# Shaping a minibinder for class II hydrophobin 1

The target is class II hydrophobin 1 from *Bionectria ochroleuca*.

Target sequence: LPGGQQSRPYDPCPNNLLSVPQCCDTDALGLVGLGCVAPPNNRPASPRAFADCCHASSRRPKCCAVTTGLEASVLCDDPAGF

Starting binder: SKEEIQNYYDRLKIAVPELEAELREIEKNLSSAKARKRAMALRVAIEFSEIMLRILKAMLEAM

Predicted starting complex, target first:
Amino acid sequence: LPGGQQSRPYDPCPNNLLSVPQCCDTDALGLVGLGCVAPPNNRPASPRAFADCCHASSRRPKCCAVTTGLEASVLCDDPAGF
Amino acid sequence: SKEEIQNYYDRLKIAVPELEAELREIEKNLSSAKARKRAMALRVAIEFSEIMLRILKAMLEAM
Repeated sequence: LPGGQQSRPYDPCPNNLLSVPQCCDTDALGLVGLGCVAPPNNRPASPRAFADCCHASSRRPKCCAVTTGLEASVLCDDPAGF
Repeated sequence: SKEEIQNYYDRLKIAVPELEAELREIEKNLSSAKARKRAMALRVAIEFSEIMLRILKAMLEAM
């Protein structure tokens, strides 16, 4: 392949149902994220890079089905590589 | 898979009453802006969880 980009890029949220990356400060009841914001790096190169960008605001990385405008996200689970 | 969606449905169905209970506790004292913000987040989370439960149930019925 031309282009030289042959490494497998990290896909943090490969589950199509839970496809939205988020940084959340509470994992309420296992599936509902509170204190959730869009990650400052929404295309992290690795699980560590994802965690690092969320950690800058004392939040944890999650993959969610639905996000809201009030820092709540519904149907969240751990990203790939965690 | 159908098993994965069933698992999410069952867990989310249990979570909604617990979110409602947490909201009732926070609503006892809304004097701080932080408490009011969290209450609003919980109300939205409950509404969207109920919508998601309907979506998950429809997906299970279609499978």

Every structure and binding effect described here is a computed prediction, and none has been measured.

## 1. A15I/A41F

If the binder is given A15I/A41F, it will likely bind the target worse. On the first helix, I15 reaches target G30 and L31, where alanine touched L29. On the second, F41 turns a glancing contact into packing against target L70 and E71.

Meanwhile, binder K37 loses its salt bridge to target E71, and binder L12 and E18 lose packing too. The larger side chains may be displacing their neighbours. The starting binder remains the parent.

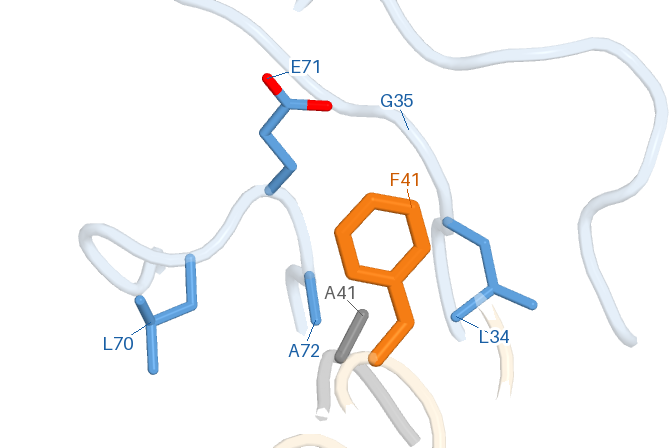
A41F beside target L34, L70, E71 and A72, with the old side chain in gray, the new one in orange and target residues in blue. Throughout, dashed lines are the polar contacts of just the one model drawn; the discussion ignores those that don't recur across predictions.

## 2. I14L/A41M/L42N

Following I14L/A41M/L42N, the complex is predicted to be about equally stable. M41 reaches target E71, but polar N42 only grazes target L34, which leucine rested against. Position 14 has no lasting contact either way, and binder L12, A15 and E18 lose packing around target L29 and L31. Gains and losses may cancel, and the parent stays.

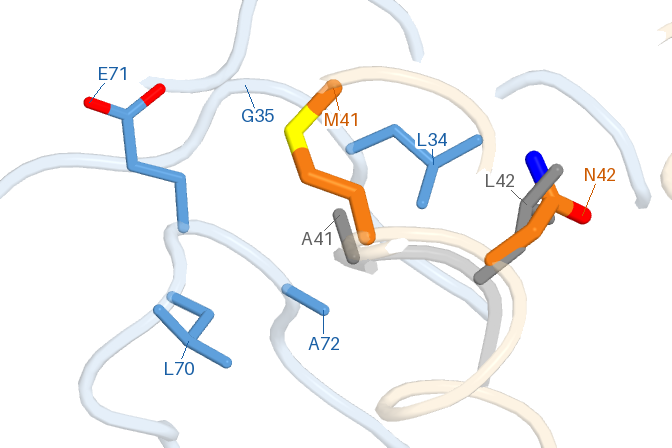
A41M and L42N near target L34, L70 and E71.

## 3. R11L/E18I

Once R11L/E18I is introduced, the modelled interaction persists essentially unaltered. L11 lies against target L31 and I18 against target L29, just as their predecessors did. Arginine and glutamate have hydrocarbon stems beneath their charged tips, which may already supply the packing these leucines need. Neither edit is kept.

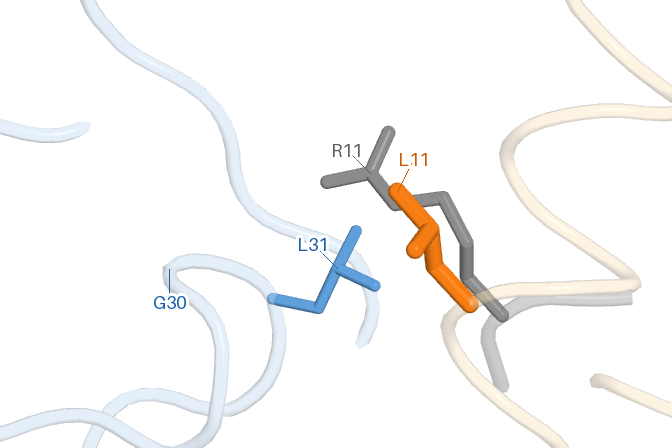
R11L next to target G30 and L31.

## 4. E18F/V44L

Given E18F/V44L, the binder is expected to bind worse. Both side chains grow without finding new partners: F18 still meets target L29, and L44 still meets target T68 and L70. Binder Y8 and L12 come away from target L31, and binder K37 loses its salt bridge. The extra bulk may disturb how the helices sit, and both edits are dropped.

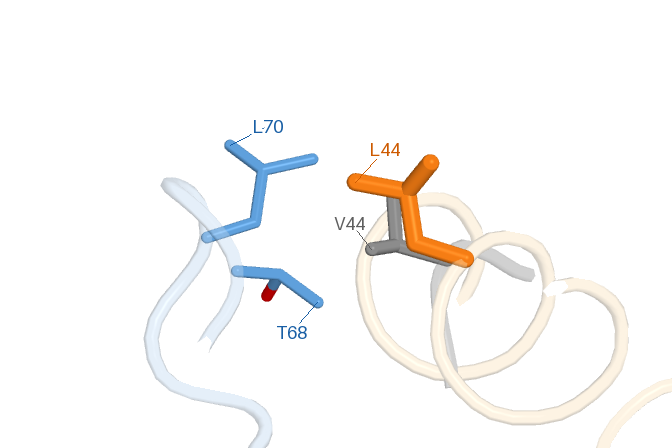
V44L alongside target T68 and L70.

## 5. Y8F/A15V

Following Y8F/A15V, the predicted complex is less stable. F8 keeps tyrosine's packing against target L17, L18, L31 and L75, but without the hydroxyl it cannot hydrogen-bond to target D77. V15 spreads beyond target L29 to A28, L31 and V32, while binder M40 and M52 lose some packing. Either the missing bond or crowding at 15 could be responsible. The parent is unchanged.

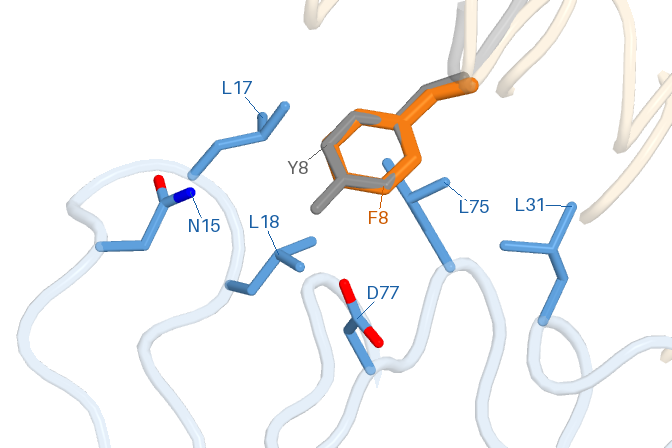
Y8F among target L17, L18, L31, L75 and D77.

## 6. M40K/A45L

Once M40K/A45L is introduced, the computed interaction weakens sharply. Methionine at 40 lay against target L70, which the charged lysine only brushes. L45 presses on target L34 and A72, where alanine made light contact, while binder L19 loses target V32 and binder F48 loses target V74. Leucine may be acting as a wedge in a space suited to alanine. Both edits are discarded.

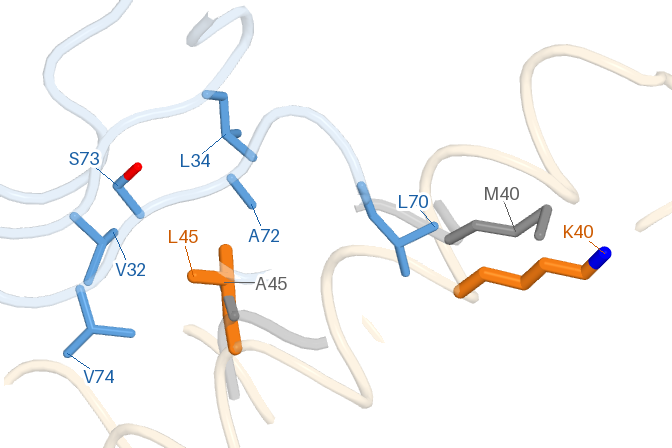
A45L and M40K with target V32, L34, L70, A72 and V74.

## 7. P17E/F48T

If the binder is given P17E/F48T, it is predicted to bind the target better. T48 meets the same target residues as the much larger phenylalanine: V66, T68 and V74. A compact, branched side chain may fit this surface more comfortably. Position 17 stays out of the interface, but replacing a proline there could steady the first helix. The two effects cannot be separated, and this design becomes the parent.

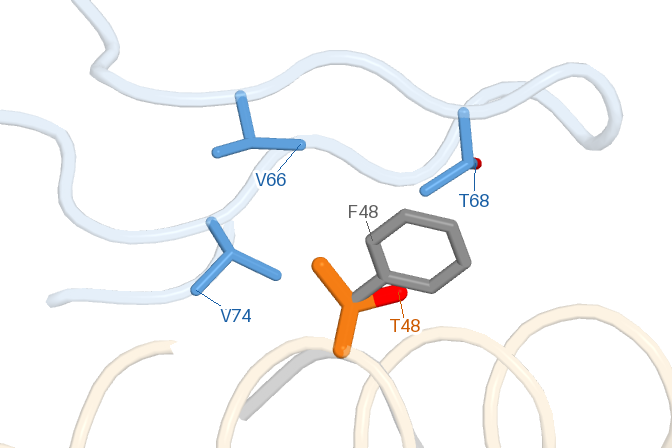
F48T facing target V66, T68 and V74.

## 8. V16K/A21E/A41M

Following V16K/A21E/A41M, the modelled complex is more stable. Alanine at 41 only skimmed target L70 and A72, whereas the long, flexible methionine settles against target L34 and E71. K16 and E21 make no lasting target contact, though their charges may suit the binder's surface.

A41M brought no net gain in design 2, so its companion edits or the changed parent probably matter. All three edits are carried forward.

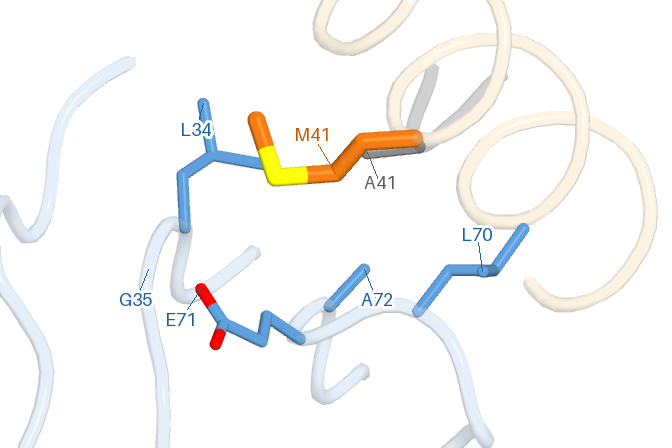
A41M amid target L34, L70, E71 and A72.

## 9. E4Y/A15M/T48L

Once E4Y/A15M/T48L is introduced, the interaction is predicted to weaken greatly. Y4 retains a hydrogen bond to target N15, M15 packs against target A28, L29 and V32, and L48 keeps threonine's partners. However, binder M41 loses target L34 and E71, and binder V44 trades target T68 for A72. Bulk at 15 or 48 may shift the second helix. The parent stays.

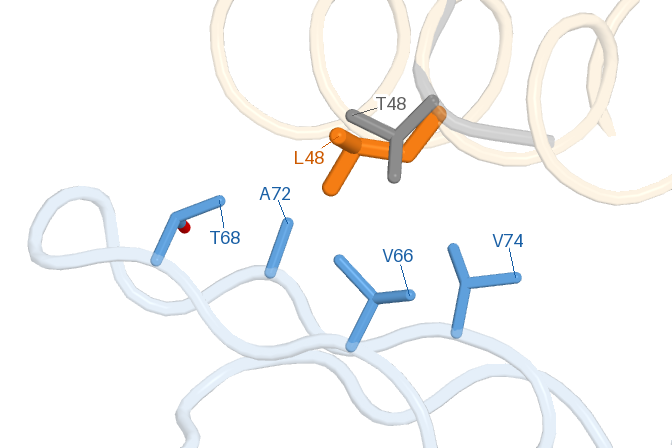
T48L beside target V66, T68, A72 and V74.

## 10. M41Q/R54E

With M41Q/R54E, the binder is expected to bind far worse. Q41 gives up methionine's contacts with target L34 and E71, instead leaning on target L70 and hydrogen-bonding to its backbone. That bond may be poor compensation for losing a nonpolar side chain here. Position 54 lies outside the interface, although reversing its charge could also matter. Neither edit is retained.

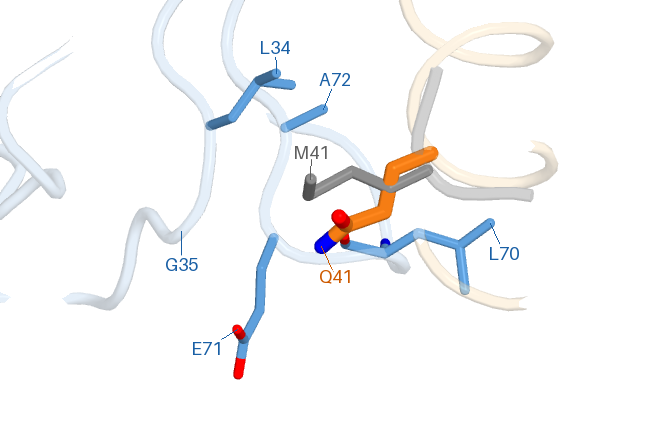
M41Q near target L34, L70 and E71.

## 11. E22Y/M52Y

Following E22Y/M52Y, the computed complex is much less stable. Methionine at 52 spanned target V66 and V74. Tyrosine instead meets target A65 and V66, and binder T48 loses its own contact with V66. A rigid ring may fit these strand residues less well than a flexible chain. Y22 also loses glutamate's faint contact with target L29. Both edits are set aside.

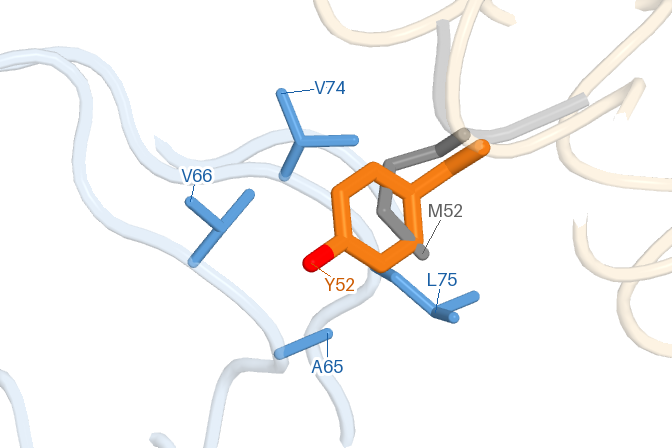
M52Y with target A65, V66, V74 and L75.

## 12. R11Y/A45D/T48W

Once R11Y/A45D/T48W is introduced, the predicted interaction weakens drastically. The binder can no longer be placed reliably on the target, so its new contacts are unknown. In the parent, R11 meets target L31, A45 lies near target V32, A72 and V74, and T48 sits against target V66, T68 and V74. A buried charge at 45 and a very large ring at 48 are both plausible liabilities. The parent stands.

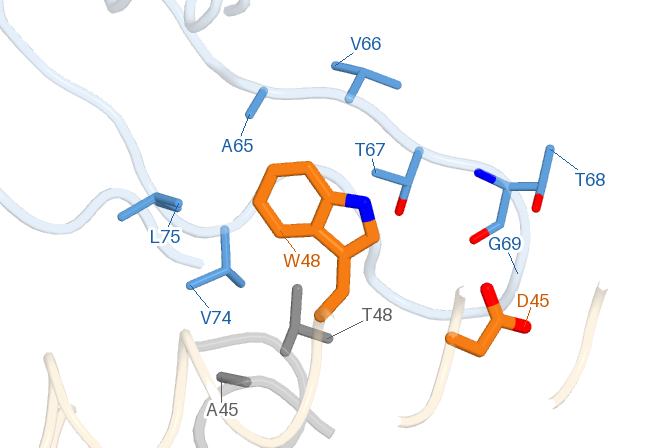
T48W and A45D, shown with target V66, T68 and V74.

## 13. M41Q/M63S

If the binder receives M41Q/M63S, it is predicted to bind much worse. Glutamine again exchanges target L34 and E71 for L70 and a bond to its backbone. Further away, binder E4 loses its hydrogen bond to target N15, and binder Y8 loses target L17 and L31. The terminal residue 63 has no persistent contact, so suspicion falls on the edit shared with design 10. Neither edit is kept.

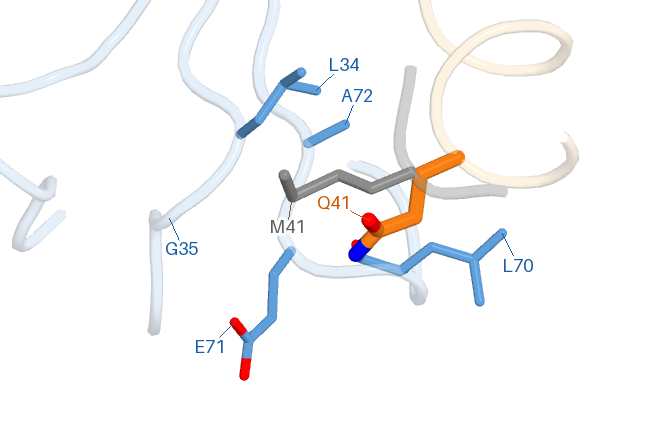
M41Q alongside target L34, G35, L70 and E71.

## 14. M40E/M41Y/M52F

Following M40E/M41Y/M52F, the complex is expected to be far less stable. Its modelled arrangement is too uncertain to read contacts from. In the parent, M40 grazes target L70, M41 meets target L34 and E71, and M52 meets target V66 and V74. Swapping these pliable methionines for a charge and two rings may spoil the second helix's fit, but no single edit can be blamed. All are dropped.

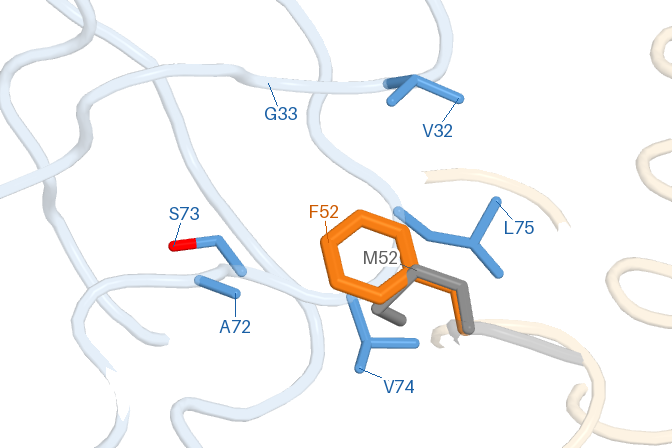
M52F with target V32, A72, V74 and L75, the old binder overlaid on the new pose.

## 15. Y8F/V44L

Once Y8F/V44L is introduced, the modelled interaction weakens markedly. F8 loses the hydrogen bond to target D77 and the contact with target L31, though binder R11 now forms a salt bridge to D77. L44 keeps target T68 and L70, but binder T48 loses T68, perhaps through crowding. The result echoes designs 4 and 5 without isolating either edit, and the parent stays.

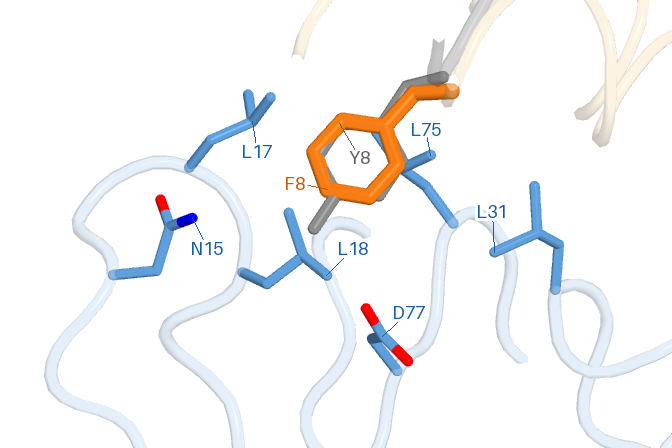
Y8F near target L17, L18, L31, L75 and D77.

## 16. V44F/L56M

Given V44F/L56M, the binder is predicted to bind far worse. Valine at 44 touched both target T68 and L70, while phenylalanine holds only L70. M56 preserves leucine's contact with target L75. Together with the V44L designs, this suggests that position 44 suits a short, branched side chain, although a cost from L56M cannot be excluded. Both edits are discarded.

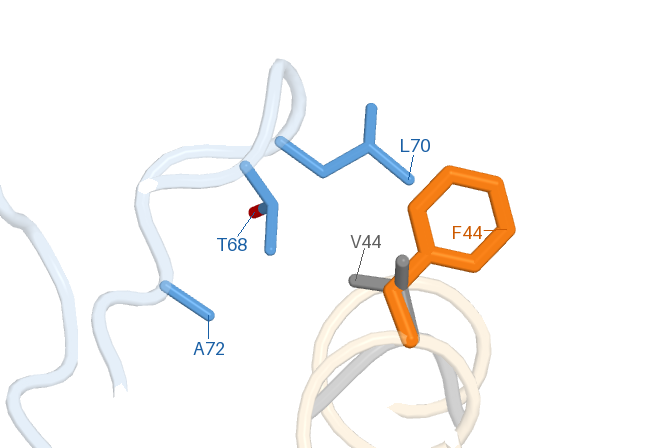
V44F beside target T68, L70 and A72.

## 17. I14L/A33P

Following I14L/A33P, the predicted complex is more stable. The contacts do little to explain this: L14 only brushes target L29, P33 stays outside the interface, and binder Y8 loses target L31. Position 33 is near the start of the second helix, where proline is often well tolerated and may help set the backbone's shape. Both edits pass into the new parent.

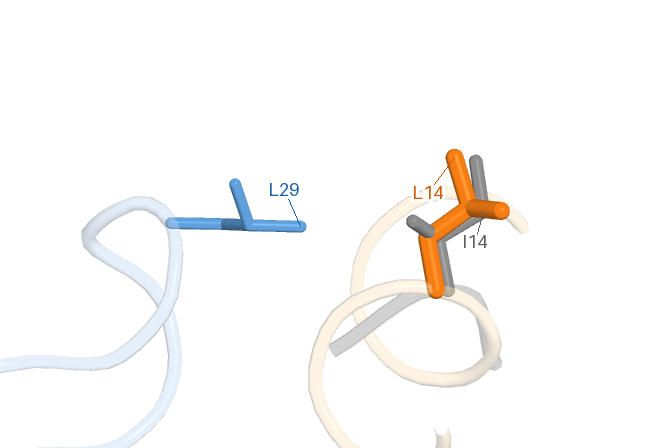
I14L next to target L29.

## 18. K34R/M41E

Once K34R/M41E is introduced, the computed interaction weakens substantially. E41 keeps methionine's contacts with target L34 and E71 and adds a hydrogen bond to the backbone of target G35. It also brings a negative charge close to that of E71, and repulsion or the cost of burying the charge probably outweighs the bond. Binder position 34 has no lasting target contact before or after. Neither edit is carried forward.

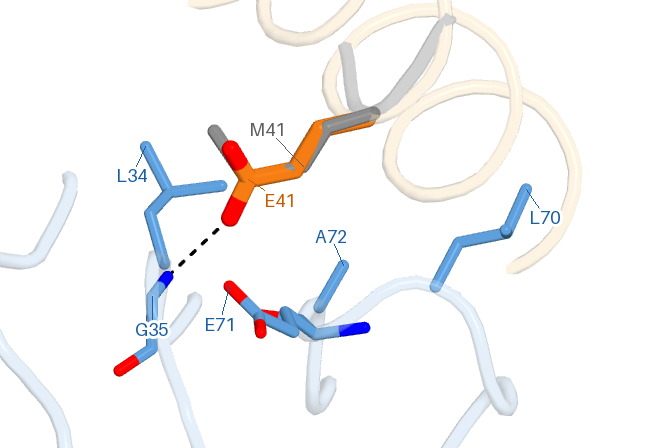
M41E among target L34, G35, L70 and E71.

## 19. M41Q/M52Y/A62S

If the binder is given M41Q/M52Y/A62S, it is expected to bind much worse. Q41 bonds to the backbone of target L70, this time keeping target L34 but still losing E71. Y52 again trades target V74 for A65, and S62 lies outside the interface. On the first helix, binder A15 and L19 lose packing around target A28. The changes at 41 and 52 may both contribute, and the parent is retained.

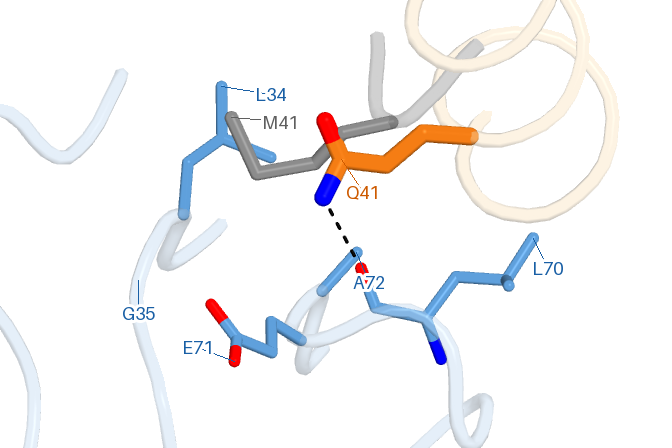
M41Q with target L34, L70, E71 and A72.

## The best design

Design 17 is the best overall, carrying I14L/V16K/P17E/A21E/A33P/A41M/F48T. It is predicted to bind far better than the starting binder, and its interface is modelled with confidence.

Final sequence: SKEEIQNYYDRLKLAKEELEEELREIEKNLSSPKARKRAMMLRVAIETSEIMLRILKAMLEAM

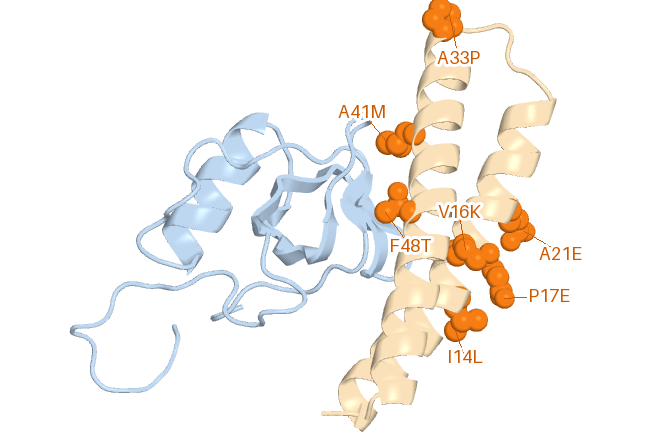
The whole final complex, with the target in pale blue, the binder in pale orange and side chains that differ from the start as orange spheres.

## What this target wants from a binder

The predictions favor a closely fitted, mostly nonpolar face. On the binder's first helix, they favor tyrosine at 8, whose ring meets target L18 and L75 while its hydroxyl bonds to target D77. A small A15 and a hydrophobic L19 cover target A28, L29, V32 and L34, and binder L12 meets target V74. Positions 11 and 18 rest on target L31 and L29 and appear to accept charged or aliphatic side chains.

On the second helix, the favored pattern is flexible methionine at 41, against target L34 and E71, and at 52, against target V66 and V74. Between them sit compact V44, A45 and T48, with V44 and T48 sharing target T68. Binder M40 and L56 add nonpolar contact with target L70 and L75 respectively. Every improved design also changes residues outside the interface, so the binder's own fold may matter too.

The predictions argue against polar, acidic or aromatic residues at 41, rings at 52, charge at 40 or 45, extra bulk at 15, 44, 45 or 48, and removal of the Y8 hydroxyl. These preferences are inferred from edits made in combination. Across them, a new contact often comes with lost ones elsewhere, so each side chain is best judged by how the whole binder sits around it.